# Designing a nanobody against a Pseudomonadota nucleotidyltransferase domain protein

The target was a polymerase beta nucleotidyltransferase domain-containing protein from Pseudomonadota.

Target sequence: MNPDVSAAHKLIRCSLPPEAAKLWLFGSRARGDARRWSDIDIAVEPLRRLPPGLLAELREMLAESSLLLDVDLVDLSAASPALRNVIKEEGIAWND

Starting nanobody, numbered sequentially along the chain: EVQLVESGGGLVQAGGSLRLSCVASGIILGNGPMAWYRQPPGNERDWVATIWGSITLYADSVKGRFTVSRDNAKNTLYLQMNSLEPEDTATYYCWDQDHKIWGQGTLVTVSS

Predicted complex (target, then binder):
Amino acid sequence: MNPDVSAAHKLIRCSLPPEAAKLWLFGSRARGDARRWSDIDIAVEPLRRLPPGLLAELREMLAESSLLLDVDLVDLSAASPALRNVIKEEGIAWND
Amino acid sequence: EVQLVESGGGLVQAGGSLRLSCVASGIILGNGPMAWYRQPPGNERDWVATIWGSITLYADSVKGRFTVSRDNAKNTLYLQMNSLEPEDTATYYCWDQDHKIWGQGTLVTVSS
């Protein structure tokens, strides 16, 4: 696993325990066709009401972090039906 | 043996302050992600605050009242809690994401 992917997951999980949300890797890294510099696409599937503003804070923290790759953090509860279907079909759920 | 041990909990009046400590043994805390969680009586464990290096995040319910910090020389994570409210009553746990360990918890009771 790319170190930045592992680091992004770790940081998100520190604030979003598994009982609060399911996390999905999607996009090129989930399909297996990612290039070295491909963005990290992560979807958050809330399992209960999340603290207000948490996802916005996480996006800002990831952007300000030492990660080399850009992280795209998607809220599944706000995603279009088409995007939700793509993530559910192509995405890889984190088992943690 | 790797452990996180919280302390500093107790009974305090609304409006009061407490400082919680989480001391690590068997590991050296670095700049990796650590967090405080709390479990109110009869409820699930809720996120309170996260620290990663110099970056801090807070749940909206505690912003402006709580401050998370880390002292690597003392191998300790802190939570300064000010302007405490009865709704802050919970068992508080520290979490180390790199080592995937929880502390044992320290009870905070805020009376009105």
């Amino acid at each position: 696993m790319n170190p930045d992917v592992s680091a992004a997951h770790k940081l998100i999980r520190c604030s979003l325990p598994p009982e609060a949300a399911k996390l999905w890797l999607f996009g090129s890294r989930a399909r297996g066709d990612a290039r070295r510099w491909s963005d990290i696409d992560i979807a958050v599937e809330p399992l209960r009401r999340l603290p207000p503003g948490l996802l916005a804070e996480l996006r800002e923290m990831l952007a300000e972090s030492s990660l080399l790759l850009d992280v795209d953090l998607v809220d599944l509860s706000a995603a279009s039906p088409a995007l939700r279907n793509v993530i559910k079909e192509e995405g890889i759920a984190w088992n943690d | 043996e790797v452990q996180l041990v919280e302390s500093g909990g107790g009974l305090v009046q609304a409006g009061g302050s407490l400082r919680l400590s989480c001391v690590a043994s068997g590991i050296i805390l670095g700049n990796g992600p650590m967090a405080w969680y709390r479990q109110p009586p009869g409820n699930e464990r809720d996120w309170v605050a996260t620290i990663w290096g110099s970056i801090t995040l807070y749940a909206d319910s505690v912003k402006g009242r709580f401050t998370v910090s880390r002292d690597n020389a003392k191998n300790t994570l802190y939570l300064q809690m000010n302007s405490l409210e009865p709704e802050d009553t919970a068992t508080y746990y520290c979490w180390d994401q790199d080592h995937k360990i929880w502390g044992q918890g320290t009870l905070v009771t805020v009376s009105s």

Nothing was measured in a lab: every structure and outcome here was a computed prediction.

## Mutant 1: L57I/Q97R/D98L

L57I/Q97R/D98L replaced the binder's Leu57 in CDR2 and Gln97 and Asp98 in CDR3. Their contacts were unknown, because the starting design could not be placed reliably on the target. The predicted hold became looser. The mutant's placement was also uncertain, so no contacts explained the loss, and the starting design remained the template.

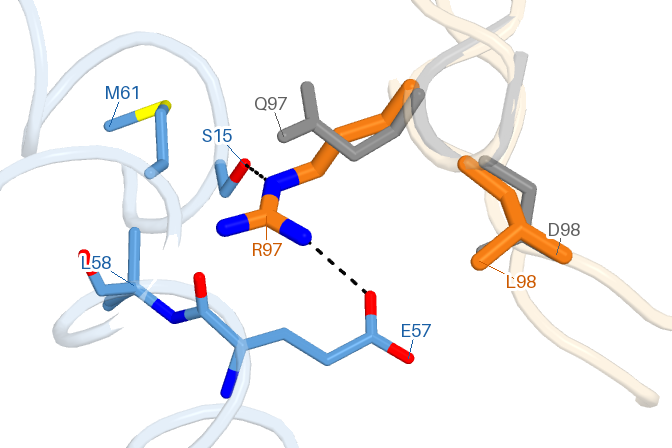
Q97R/D98L, with the old binder laid onto the new pose, showing old side chains in gray, new ones in orange and target Ser15, Glu57, Leu58 and Met61 in blue. In every panel, a dashed line is a polar contact in that particular model; the text counts only contacts that most of the models share.

## Mutant 2: I51Y/T56S/L57I

I51Y/T56S/L57I replaced three CDR2 residues, none with known partners. The outcome was a large gain in predicted binding, and this mutant became the template.

The binder now had a defined position, with its Ile57 against target Glu57, Leu58 and Met61, while its Tyr51 and Ser56 only grazed Met61. Isoleucine plausibly suited this largely nonpolar helix surface, and the other replacements may have shaped the loop. None could take sole credit, since they arrived together.

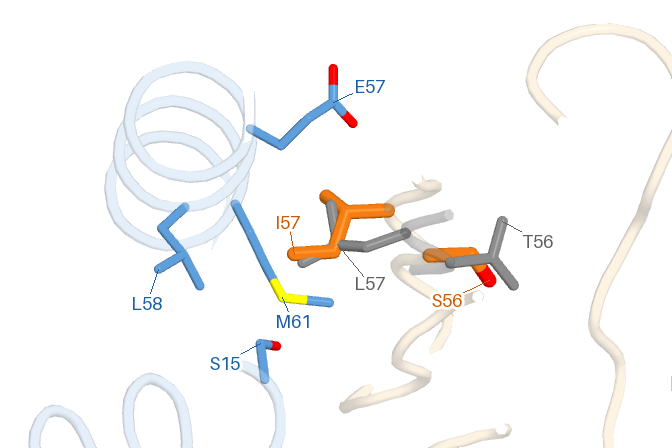
L57I/T56S with target Ser15, Glu57, Leu58 and Met61.

## Mutant 3: T50M/I55V/D98E

Before T50M/I55V/D98E, binder Thr50 in CDR2 lay against target Cys14 and hydrogen-bonded to Ser15. Binder Ile55 rested on target Met61, Glu64 and Ser65, and binder Asp98 formed a salt bridge with target Lys10. Once the replacements were made, the predicted interaction was severely undermined.

No dependable binding arrangement remained. Methionine lacks threonine's hydroxyl, valine covers less surface than isoleucine, and glutamate holds its charge farther out than aspartate. Any of these could have contributed.

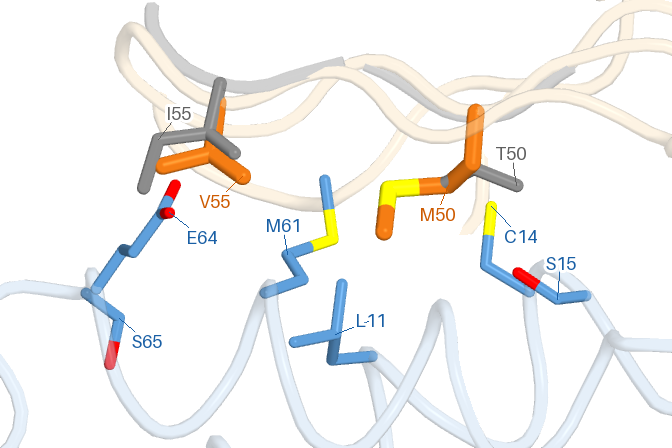
T50M/I55V laid onto the template's pose, with target Leu11, Cys14, Ser15, Met61, Glu64 and Ser65.

## Mutant 4: I57V

I57V trimmed one carbon from binder Ile57, which touched target Glu57, Leu58 and Met61. The modelled hold was looser, so isoleucine stayed.

Valine still reached target Glu57 and Met61 but lost Leu58, suggesting that the extra carbon supplied useful hydrophobic packing. Binder Asp60 also came close to target Glu57, possibly adding repulsion between their negative charges.

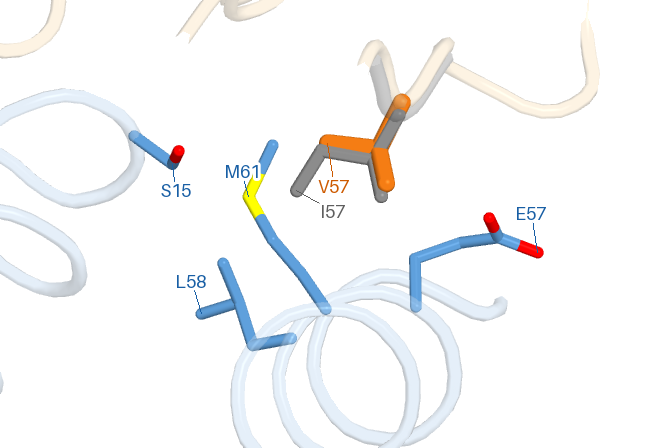
I57V with target Ser15, Glu57, Leu58 and Met61.

## Mutant 5: M34R/S56T/I57M

M34R/S56T/I57M altered the binder's Met34 in CDR1 and Ser56, which brushed target Cys14 and Met61 respectively, along with its Ile57 on the target helix. The outcome was a large loss of predicted binding.

The mutant could not be positioned reliably. Residue 34 typically points into a nanobody's core, where a charge is costly, and flexible methionine may have packed less snugly than isoleucine, but these effects were not separated.

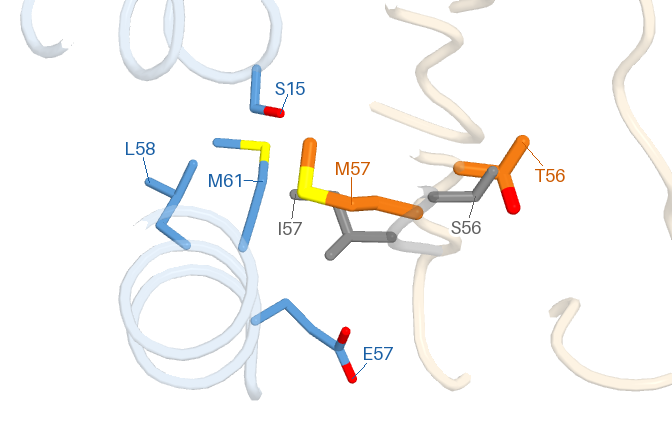
I57M/S56T with target Ser15, Glu57, Leu58 and Met61.

## Mutant 6: A35D

A35D put an acid in place of binder Ala35, a CDR1 residue in faint contact with target Cys14. Once it was made, the computed interaction was greatly weakened, and the binding orientation became uncertain. Aspartate probably lacked room or access to water there. A residue that makes little contact can still matter by being small and neutral.

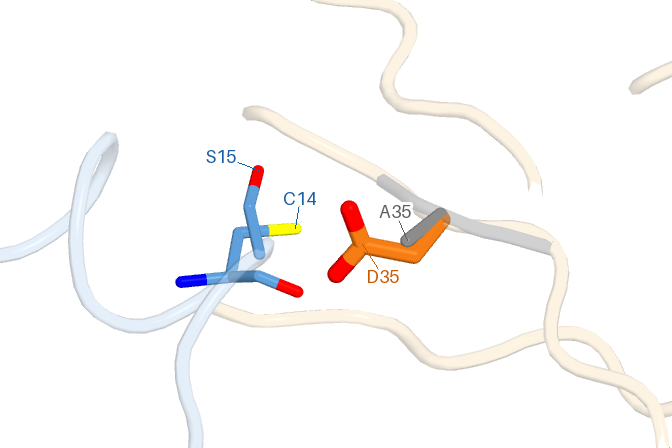
A35D laid onto the template's pose, with target Cys14 and Ser15.

## Mutant 7: Q97K

Q97K replaced binder Gln97, which lay along target Lys10, Arg13 and Cys14 and hydrogen-bonded to the Cys14 backbone. The predicted hold became much looser, leaving no trustworthy contacts. Lysine removed the neutral amide and would have brought positive charge beside target Lys10 and Arg13, so repulsion and a disrupted hydrogen bond were both plausible causes.

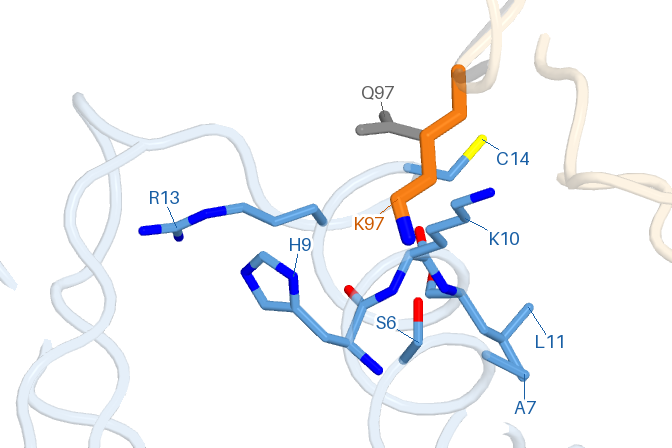
Q97K laid onto the template's pose, with target residues including Lys10, Arg13 and Cys14.

## Mutant 8: T50N/W52L/I57V

T50N/W52L/I57V changed binder Trp52, which spanned target Leu11, Met61, Ser65 and Leu67, together with binder Thr50 and Ile57, partners of target Ser15 and Leu58 respectively. The outcome was a steep loss of modelled binding.

No clear complex emerged. Leucine probably could not bridge separate stretches of the target as the broad indole ring had, although I57V was already unfavorable alone and T50N may have added to the loss.

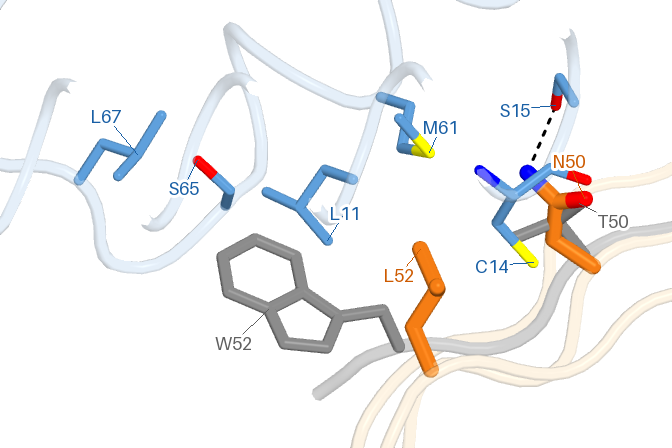
W52L/T50N with target Leu11, Cys14, Ser15, Met61, Ser65 and Leu67.

## Mutant 9: M34W

M34W enlarged binder Met34, which only skimmed target Cys14. With tryptophan in place, the predicted interaction was badly undermined.

The new side chain skimmed Cys14 too, so the contacts did not explain the result. Its bulk may have disturbed the nanobody's own packing beneath the binding surface.

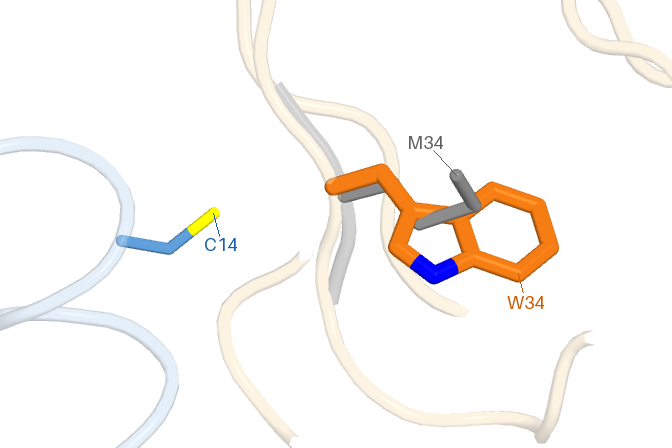
M34W with target Cys14.

## Mutant 10: P33L/Y51H/S56K

P33L/Y51H/S56K replaced binder Pro33, which sat in CDR1 against target Lys10, Leu11 and Cys14, and binder Tyr51 and Ser56, both just touching target Met61. The computed hold was far looser.

The nanobody's placement became doubtful. Losing proline's compact, rigid ring may have spoiled the fit against the helix, though the CDR2 replacements could equally have been responsible.

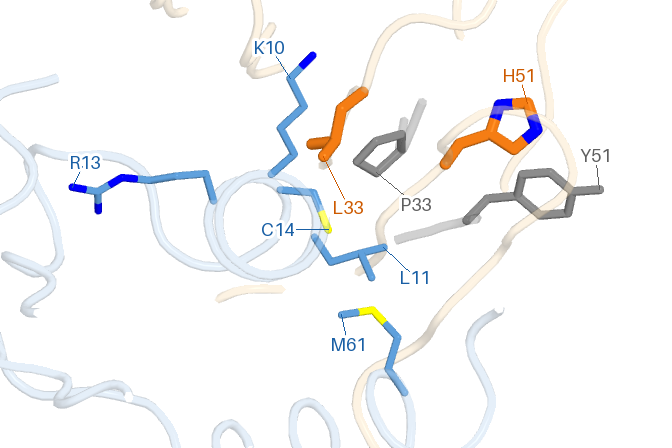
P33L/Y51H with target Lys10, Leu11, Arg13, Cys14 and Met61.

## Mutant 11: P33T/W52F/I57V

P33T/W52F/I57V changed the binder's Pro33, Trp52 and Ile57, which together covered a patch including target Leu11, Cys14, Leu58 and Met61. The outcome was a large drop in predicted binding, with no reliable geometry.

Threonine is more polar than proline, and the other replacements were smaller than the originals. The mutant probably covered this hydrophobic patch less well, despite keeping an aromatic ring.

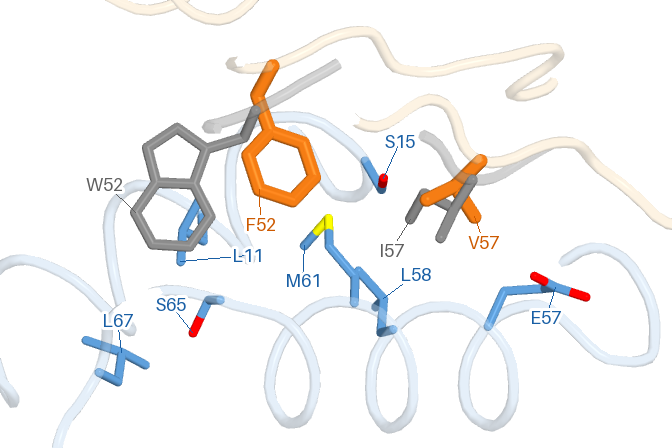
W52F/I57V with target residues including Leu11, Leu58, Met61 and Leu67.

## Mutant 12: I57Y

I57Y introduced an aromatic ring where binder Ile57 met target Glu57, Leu58 and Met61. Once it was made, the modelled interaction was sharply weakened, and the binder had no convincing position. Since both the smaller valine and the larger tyrosine fell short, this site appeared to favor isoleucine's particular size and shape.

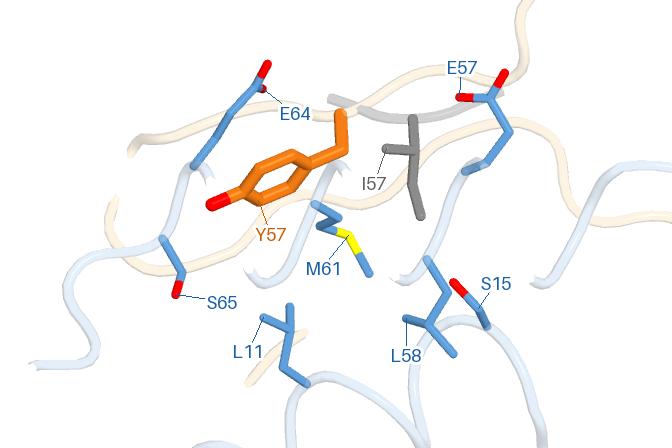
I57Y with target residues including Ser15, Glu57, Leu58 and Met61.

## Mutant 13: T50R/I57V/Q97T

T50R/I57V/Q97T replaced binder Thr50 and Gln97, hydrogen-bond partners of target Ser15 and the Cys14 backbone, and shortened binder Ile57 beside target Leu58. The predicted hold loosened greatly.

New contacts could not be assigned. Arginine may have been too large for threonine's space, and threonine too short to make glutamine's bond, on top of the cost already seen for valine.

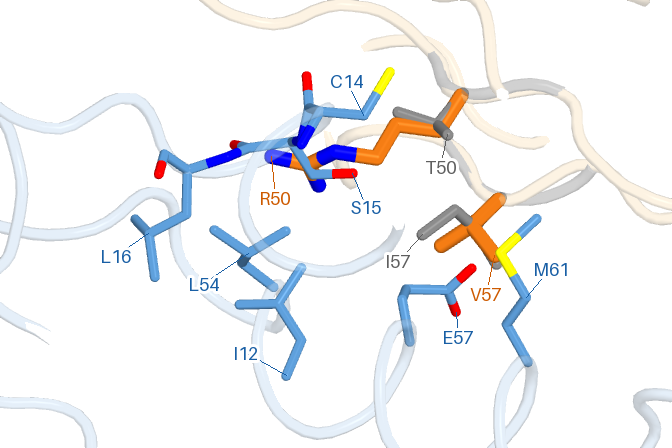
T50R/I57V laid onto the template's pose, with target residues including Cys14, Ser15, Glu57 and Met61.

## Mutant 14: T50V/Y51D/Y58L

T50V/Y51D/Y58L altered binder Thr50 beside target Cys14 and Ser15, binder Tyr51 near target Met61, and binder Tyr58, whose backbone hydrogen-bonded to target Glu57. The outcome was a heavy loss of computed binding, and the complex was left unresolved.

Valine resembles threonine in shape but cannot make its side-chain hydrogen bond. Leucine could in principle have kept the backbone bond, though removing both tyrosines may have unsettled CDR2.

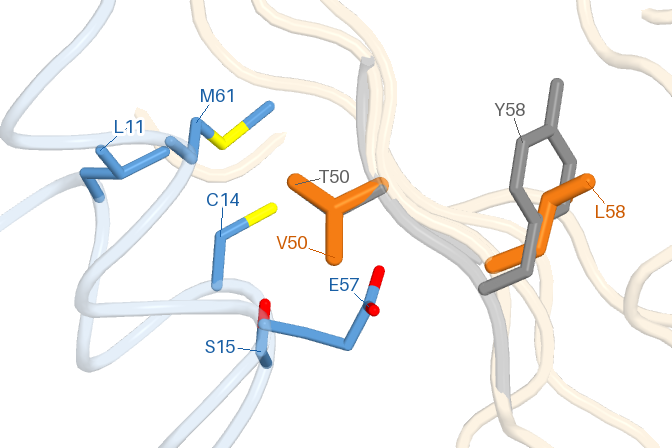
T50V/Y58L laid onto the template's pose, with target Leu11, Cys14, Ser15, Glu57 and Met61.

## Mutant 15: I55K

I55K placed a positive charge at binder Ile55, the CDR2 residue resting on target Met61, Glu64 and Ser65. Once it was made, the predicted interaction was greatly strengthened, and this mutant became the template.

Lysine exchanged that packing for a salt bridge with target Glu64 and a hydrogen bond to the same residue's backbone. The position apparently lay at the polar rim of the hydrophobic patch, where a long side chain ending in an amine could reach partners that isoleucine could not satisfy.

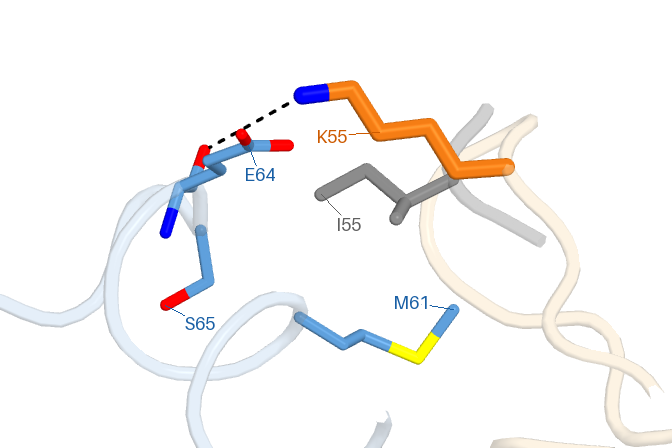
I55K with target Met61, Glu64 and Ser65.

## Mutant 16: A35I/W52M/I57P

A35I/W52M/I57P replaced binder Ala35, which grazed target Cys14, and binder Trp52 and Ile57, which both leaned on target Met61 and its neighbors. The modelled hold was much looser than the new template's, with no credible placement.

Isoleucine may have crowded alanine's space, methionine lacked the flat indole surface, and proline could have distorted the CDR2 backbone. Their separate contributions were unknown.

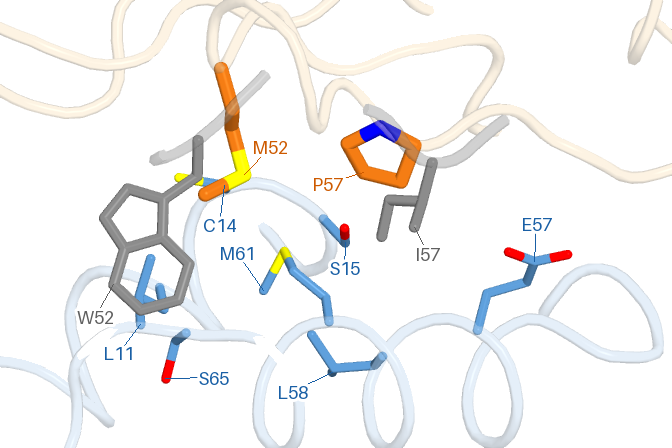
W52M/I57P with target residues including Leu11, Glu57, Leu58, Met61 and Ser65.

## Mutant 17: P33I

P33I replaced only binder Pro33, which nestled against target Lys10, Leu11 and Cys14. The outcome was a large loss of predicted binding.

Isoleucine touched the same residues, so its partners offered no explanation. Proline may have mattered by restraining the CDR1 backbone, something another hydrophobic side chain would not reproduce.

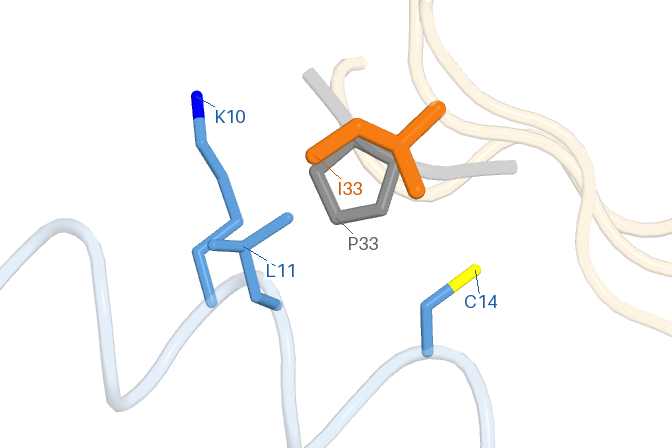
P33I with target Lys10, Leu11 and Cys14.

## The final design and what the target wants

The best design was mutant 15, carrying I51Y/I55K/T56S/L57I, and it was predicted to bind far better than the start, with a well-defined interface.

Final sequence: EVQLVESGGGLVQAGGSLRLSCVASGIILGNGPMAWYRQPPGNERDWVATYWGSKSIYADSVKGRFTVSRDNAKNTLYLQMNSLEPEDTATYYCWDQDHKIWGQGTLVTVSS

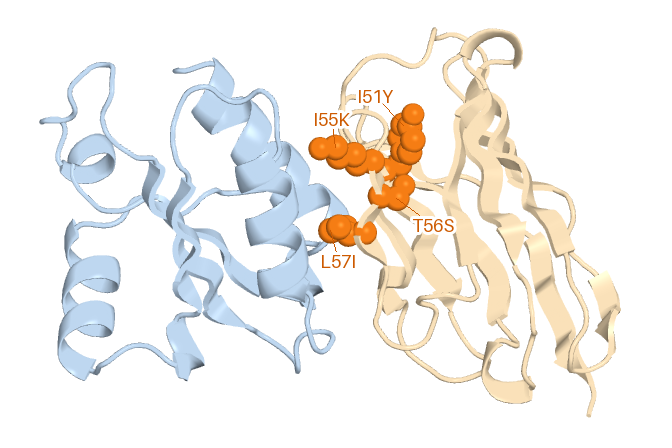
The whole final complex, with the target pale blue, the binder pale orange and side chains that differ from the start as orange spheres.

The predictions favored a closely fitted nonpolar center over target Leu11, Cys14, Leu58 and Met61. On the binder, that meant rigid Pro33, broad aromatic Trp52 and branched Ile57, with Trp95 also against target Cys14. Single replacements supported Pro33 and Ile57, whereas Trp52 was only changed in combinations.

Around that center, they favored neutral hydrogen-bonding side chains at binder Thr50 and Gln97, and complementary charges: binder Lys55 facing target Glu64, and binder Asp98 facing target Lys10. Of these, only positions 55 and 97 were tested alone. The framework also took part, though it was never varied. Its Tyr37 hydrogen-bonded to the target's Cys14 backbone and touched Pro17, its Trp47 covered target Ser15, Pro51 and Leu54, and its Glu44 and Lys63 formed salt bridges with target Arg48 and Glu57 respectively.

The predictions argued against extra bulk at binder position 34, an acid at 35, a positive charge at 97, and either shrinking or enlarging Ile57. They favored keeping the center's shape intact and matching the target's charge at the rim.